User: What is the target?

Model: It is a dynein light chain from Bryopsida, the true mosses, possibly just one domain of the protein.

User: Here is the target sequence: MLDPSPSLLSRRAKLKEPSKAAEEQTLIGETDMPHLMQSHALRVASEALDSHNVTDCKEIACYIKKQFDKTYGAGWQCVTGVGFGSYITHSSGSFIHFCIGRLAVMLFKAAT

And the starting nanobody: EVQLVESGGGLVQAGGSLRLSCVASGIIIGDHDLAWYRQPPGNERDWVATIGDEGTVYADSVKGRFTVSRDNAKNTLYLQMNSLEPEDTATYYCWDIDDDIWGQGTLVTVSS

Predicted starting complex, target first:
């Protein structure tokens, strides 16, 4: 029986609200992440933008990095902003560069 | 309230197998991203694996030896551990990522 009580509201149902998709264009650039991680990176970035001003790039990057550290183990790095170049070394399967609106996000796990 | 209870830990010889269980209450386990972590004696918690809607991701140190699965009817998350090594000795925790709730842990000791 799939009858969750009102006290068991799923976070995934709230994260799929259409308002985010209708308001900002998401463009995935370069990535070697598994699909699960790509989807998760987009969701975490969207959560960061819901809880921070879009100009708070450091706070947004901090939020995304901390969520990935919790979910996939320590060592994640995140850069956010508009118009930056980068050249980095990362662990296999742990890099994504994407945009939500004008904000670029680069998220990766440093090579060990 | 959300609760996670791990079980199935114990003493096992190197090369052996063990299956851990994490029984959830207060959530529908299939609606949440969940993870396994472990804490070796005297060390920090290490990420083991994360499972979500779109698949499972494993730490390199356990890939090919450990398998995560869910049984939604029992609201239970499993960790099947094969080819165990002494370095796998740790207290194993399940973690509800969405709610930031941890279980109390179950001890696994792998003897040489």

Where is the site?

Model: It spans the target's stretch from Ser7 to Arg12, a mostly helical segment from Pro34 to Arg43, and a helix end from Lys70 to Gly73. Numbering is sequential along each chain, not an antibody scheme. All structures and changes in binding here are predictions, not measurements. Each trial is compared with the template, the best design so far.

User: What do Asp31 to Gly in CDR1 and Gly52 to Ser in CDR2 do?

Model: They are disfavored by the calculation. Asp31 rests on target Ser10 and hydrogen-bonds through its backbone to Arg12, while Gly52 grazes target Leu36. The variant has no reliable pose, so the cause is unclear.

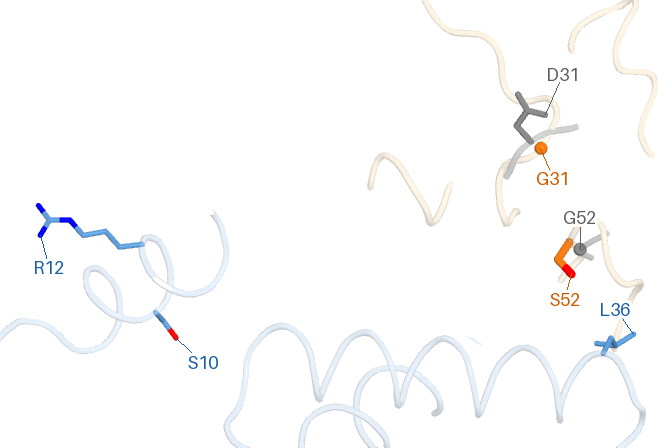
Asp31 to Gly and Gly52 to Ser near Ser10, Arg12 and Leu36, with old side chains gray, new ones orange and target residues blue. The close-ups each come from a single predicted structure, whose polar contacts are dashed; the text goes by what most predictions agree on, which may be fewer bonds.

User: And Asp33 to Gln in CDR1 with Asp53 to Tyr in CDR2?

Model: The calculation disfavors them, and no dependable pose emerges. Asp53 forms a salt bridge with target Arg12, and Asp33 lies near Arg12 and Arg43. Removing negative charges beside arginines may be the cost.

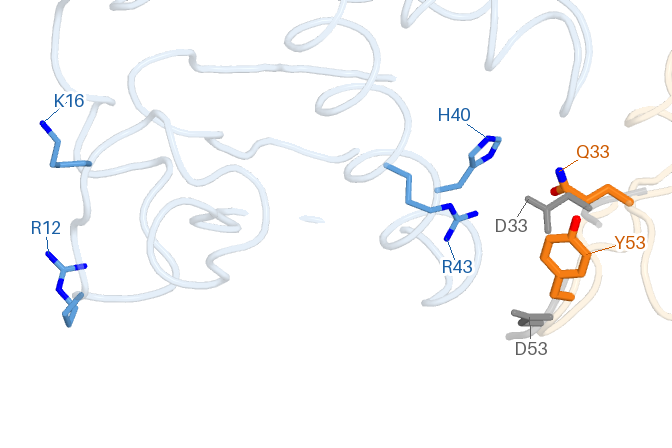
Asp33 to Gln and Asp53 to Tyr near target Arg12 and Arg43.

User: What about Thr50 to Val and Ile51 to Val, both in CDR2?

Model: This pair is strongly favored and becomes the template. Thr50 hydrogen-bonds to the backbone of target Thr71 and packs against Tyr72; valine, similarly shaped but nonpolar, packs against both. Val51 newly brushes target Leu36. The pose shifts, and framework Trp47 gains a hydrogen bond to target Tyr72's backbone. Nonpolar packing plausibly helps, though neither substitution is isolated.

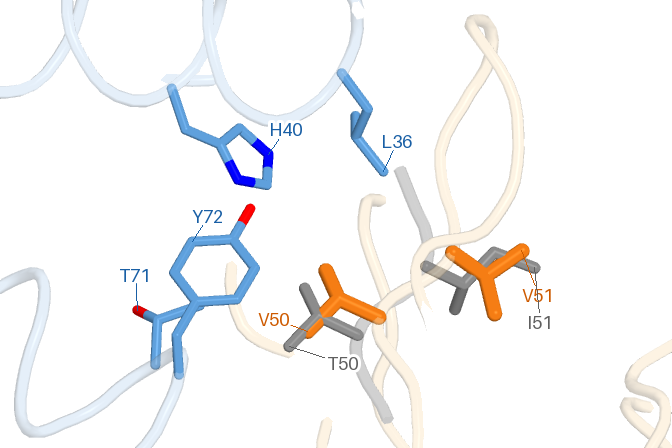
Thr50 to Val and Ile51 to Val near target Leu36, Thr71 and Tyr72.

User: How do Gly52 to Ser and Glu54 to Asp fare in CDR2?

Model: They are heavily disfavored. Glu54 lies against target Leu36 and hydrogen-bonds to Ser39. The shorter aspartate may not reach, or serine may crowd Leu36, but the pose is too uncertain to tell.

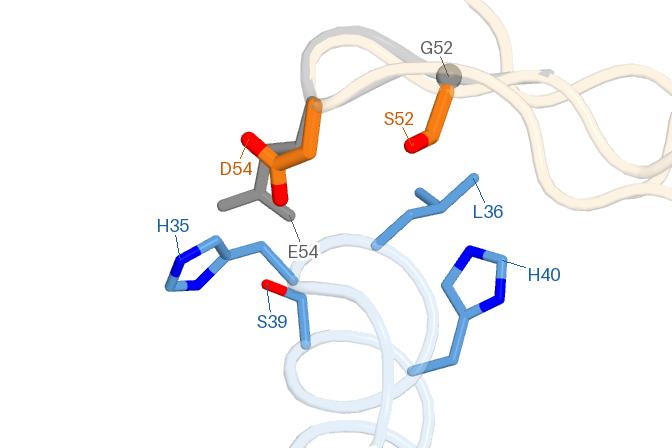
Gly52 to Ser and Glu54 to Asp, overlaid on the earlier pose near target Leu36 and Ser39.

User: In CDR3, what about Ile97 to Val and Asp100 to Gly?

Model: The calculation strongly disfavors them, leaving no credible pose. Ile97 only skims target Thr71, but Asp100 makes a salt bridge with target Lys70 that glycine cannot supply.

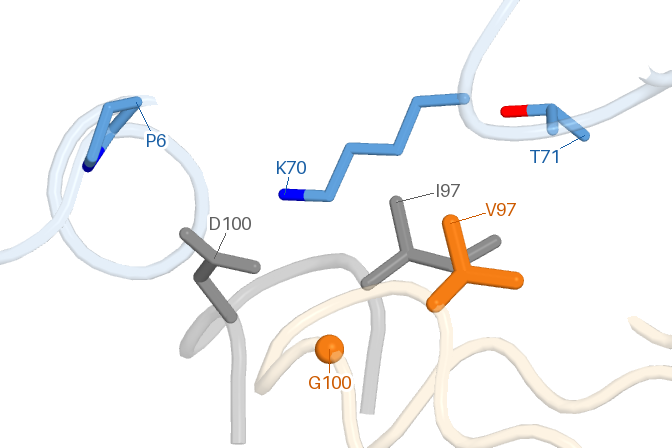
Ile97 to Val and Asp100 to Gly near target Lys70 and Thr71.

User: And Val50 to Trp with CDR3's Asp98 to Trp?

Model: Both together are strongly disfavored. Val50 sits against target Thr71 and Tyr72, and Asp98 hydrogen-bonds to target Ser10. The variant cannot be placed reliably, perhaps because the large rings do not fit.

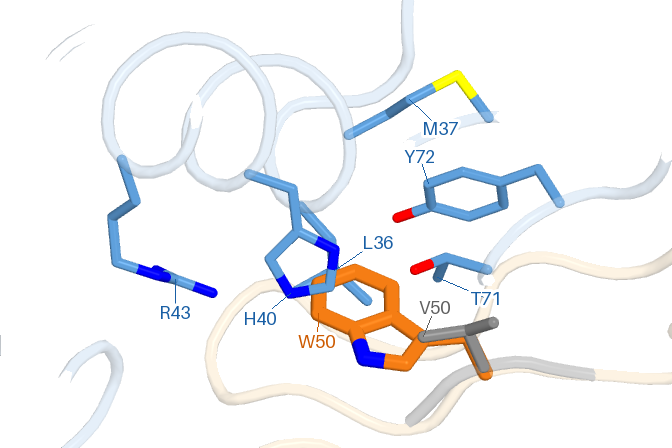
Val50 to Trp, overlaid on the earlier pose near target Thr71 and Tyr72.

User: What happens with Trp95 to Ser and Ile97 to Leu in CDR3?

Model: They are favored by the calculation and join the template. Trp95 packs against target Lys70 and Thr71, whereas serine makes no lasting contact. Leu97 keeps a light touch on target Thr71 and also reaches Leu9. These contacts do not explain the gain.

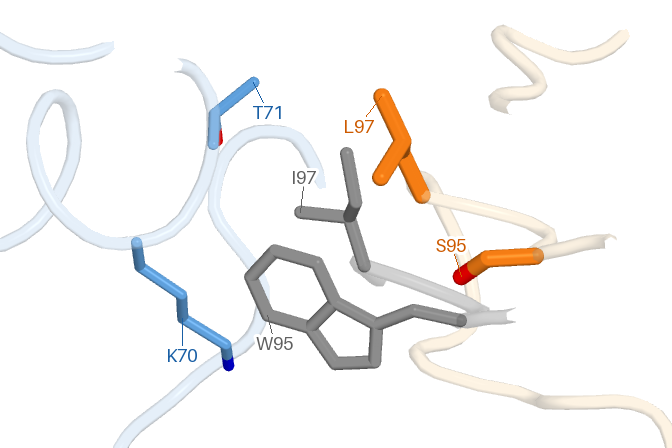
Trp95 to Ser and Ile97 to Leu near target Lys70 and Thr71.

User: How about Gly52 to Ser with Asp98 to Ala?

Model: The calculation disfavors this by a wide margin. In the template, Asp98 packs against target Ser10 and makes backbone hydrogen bonds with Ser7 and Arg11. Neither new residue holds a contact. The binder moves, losing Asp33's hydrogen bond to target His40 and Glu54's packing on target His35 and Leu36.

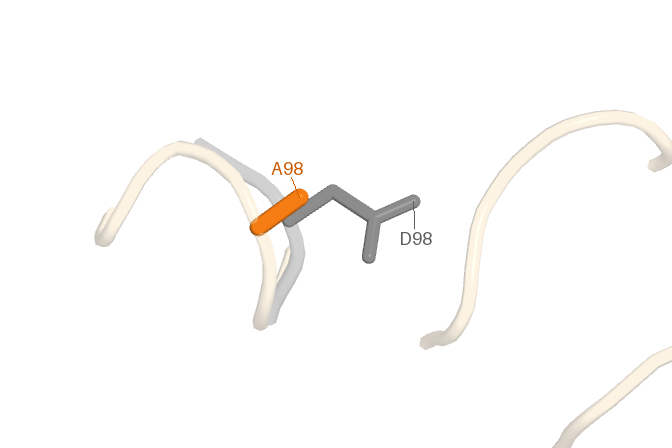
Asp98 to Ala, with the old binder overlaid on the new pose.

User: And Glu54 to Arg with Asp98 to Lys?

Model: These charge reversals are disfavored. In a shifted pose, Arg54 keeps target Leu36 and the Ser39 hydrogen bond but loses His35. Lys98 makes no stable contact, possibly repelled by target Arg11.

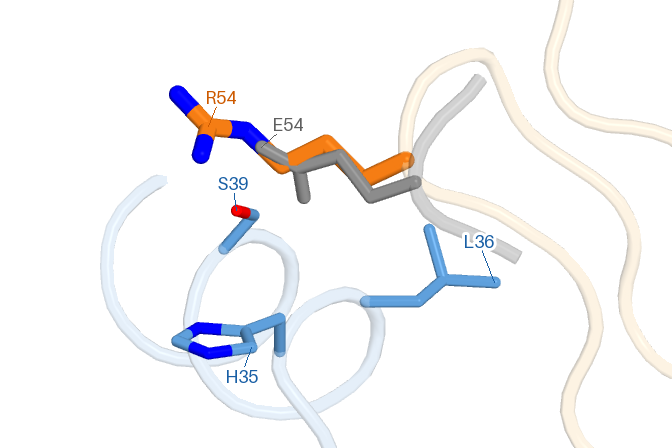
Glu54 to Arg near target His35, Leu36 and Ser39.

User: What of Val50 to Trp and Val57 to Tyr in CDR2?

Model: They are strongly disfavored, with no trustworthy pose. Val50 packs against target Tyr72, and Val57 against target Pro34 and Leu36. Aromatic rings may overfill these spaces.

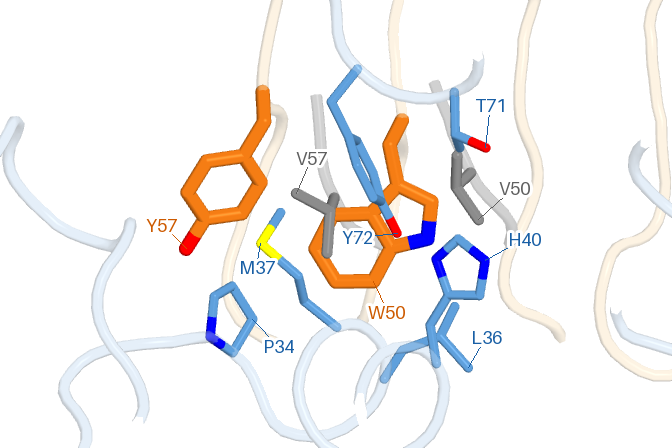
Val50 to Trp and Val57 to Tyr near target Pro34, Leu36 and Tyr72.

User: And Val51 to Lys with Leu97 to Tyr?

Model: The calculation heavily disfavors the pair. Val51 just touches target Leu36, and Leu97 target Leu9 and Thr71. Added charge or bulk may be disruptive, but no convincing pose shows how.

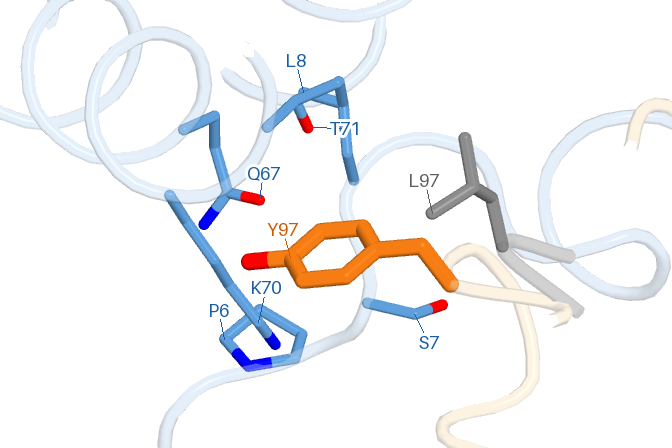
Leu97 to Tyr, overlaid on the earlier pose near target Lys70 and Thr71.

User: What do Val51 to Ile and Thr56 to Ser do in CDR2?

Model: The calculation is essentially indifferent, so the template stays. Both positions graze target Leu36 before and after, and Val50 gains packing on it as the pose shifts. Restoring isoleucine without apparent cost hints that Val50 matters more than Val51.

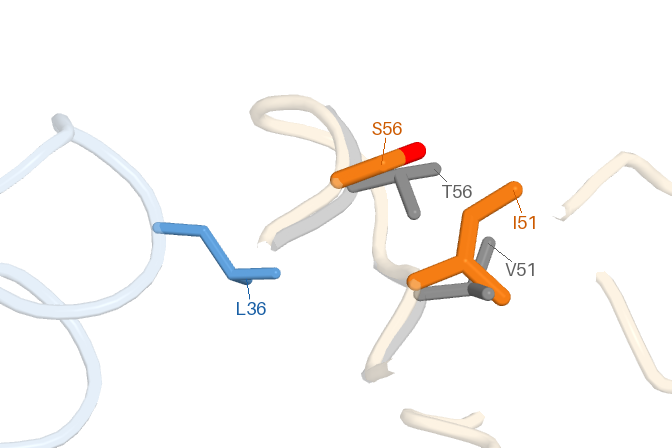
Val51 to Ile and Thr56 to Ser near target Leu36.

User: How does Val50 to Thr fare with Gly52 to Ser?

Model: It is strongly disfavored and yields no reliable pose. Threonine returns a hydroxyl to Val50's nonpolar contact with target Tyr72, while serine adds a side chain beside target Leu36. Either could be responsible.

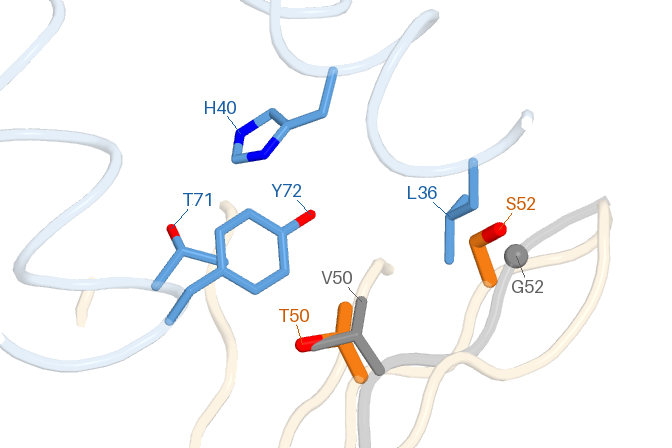
Val50 to Thr and Gly52 to Ser near target Leu36 and Tyr72.

User: And Gly52 to Glu with Leu97 to Gly?

Model: The calculation strongly disfavors them, and the pose is unresolved. Glutamate brings bulk and charge beside target Leu36, while glycine removes the side chain near target Leu9 and Thr71. Every variant replacing Gly52 is disfavored, suggesting little room there, though each carries another substitution.

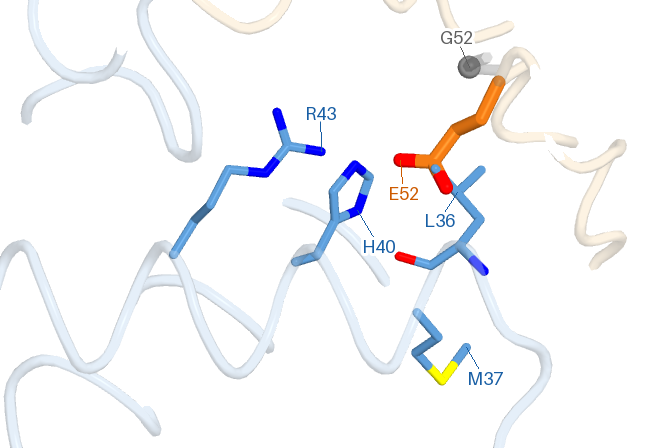
Gly52 to Glu, overlaid on the earlier pose near target Leu36 and Met37.

User: What about Val50 to Thr with Glu54 to Asp?

Model: This is heavily disfavored, without a dependable pose. Though conservative, the changes may weaken both Val50's packing on target Tyr72 and Glu54's reach to target His35, Leu36 and Ser39.

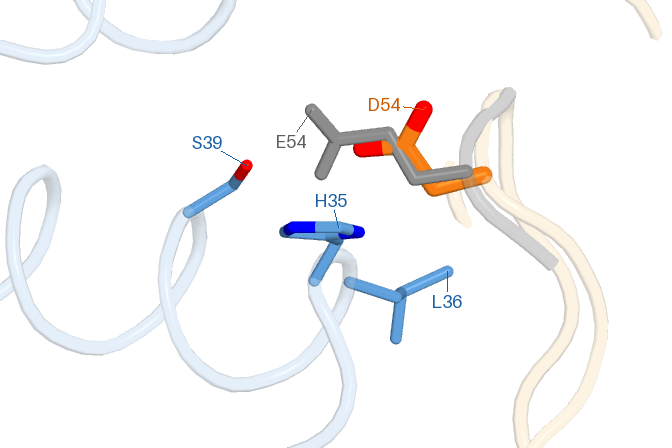
Glu54 to Asp near target His35, Leu36 and Ser39.

User: And Asp31 to Trp with Glu54 to Tyr?

Model: The calculation strongly disfavors them. Asp31 has no persistent contact in this template, whereas Trp31 packs on target Arg12. Tyr54 leaves target His35 and Leu36 for Ser39 and His40, hydrogen-bonding to the latter. The shifted binder gains contacts, including an Asp53 salt bridge to target Arg43, but Asp33, Val57 and Asp100 lose target His40, Pro34 and Lys70 respectively. The losses apparently outweigh the gains.

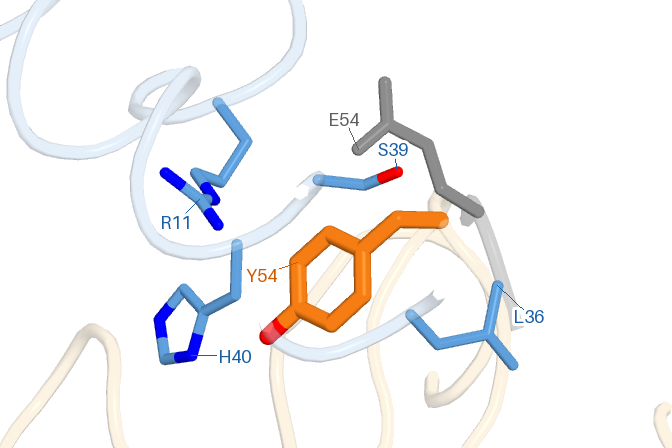
Glu54 to Tyr near target Ser39 and His40, with the old binder overlaid on the new pose.

User: What happens with Val50 to Ser and Asp100 to Thr?

Model: They are disfavored by a large margin. Ser50 gives up target Tyr72 and merely brushes Leu36, and Thr100 loses the salt bridge to target Lys70. As the pose moves, Asp33 and Trp47 lose their hydrogen bonds to target His40 and Tyr72. Leu97 and Asp99 find new packing, but Asp98 lands near target Glu47, a like charge.

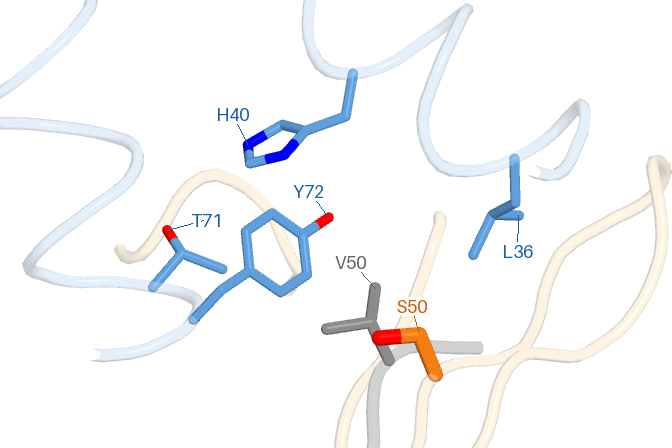
Val50 to Ser near target Leu36 and Tyr72.

User: Which design is best overall?

Model: The one carrying Thr50 to Val, Ile51 to Val, Trp95 to Ser and Ile97 to Leu. It is strongly favored over the start, with moderate confidence in its predicted interface.

Its sequence is: EVQLVESGGGLVQAGGSLRLSCVASGIIIGDHDLAWYRQPPGNERDWVAVVGDEGTVYADSVKGRFTVSRDNAKNTLYLQMNSLEPEDTATYYCSDLDDDIWGQGTLVTVSS

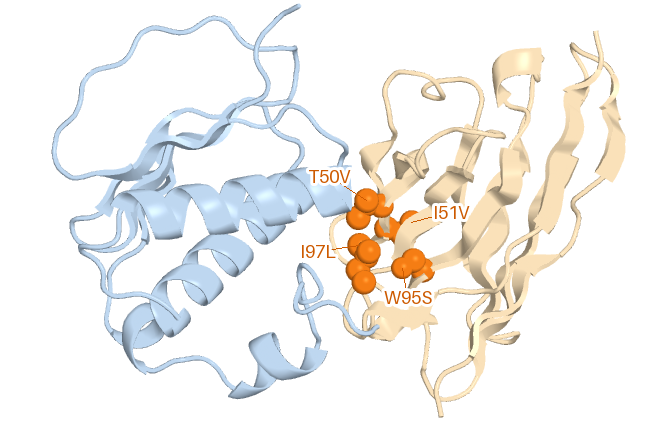
The final complex, with the target pale blue, the binder pale orange and side chains differing from the start as orange spheres.

User: What does this target want from a binder?

Model: The predictions favor compact nonpolar side chains at binder position 50, against target Tyr72, and at 57, against target Pro34 and Leu36. Framework Tyr37 and Trp47 hydrogen-bond to the backbone of target Thr71 and Tyr72.

Acidic residues carry much of the rest: Asp33 meets target His40 and Arg43, Glu54 reaches target His35, Leu36 and Ser39, Asp98 lies along target Ser7, Ser10 and Arg11, and Asp100 pairs with target Lys70.

Since substitutions come in pairs, individual preferences are inferences. The predictions favor keeping Gly52, and avoiding bulky or polar residues at 50, shortening Glu54, or removing or reversing those negative charges.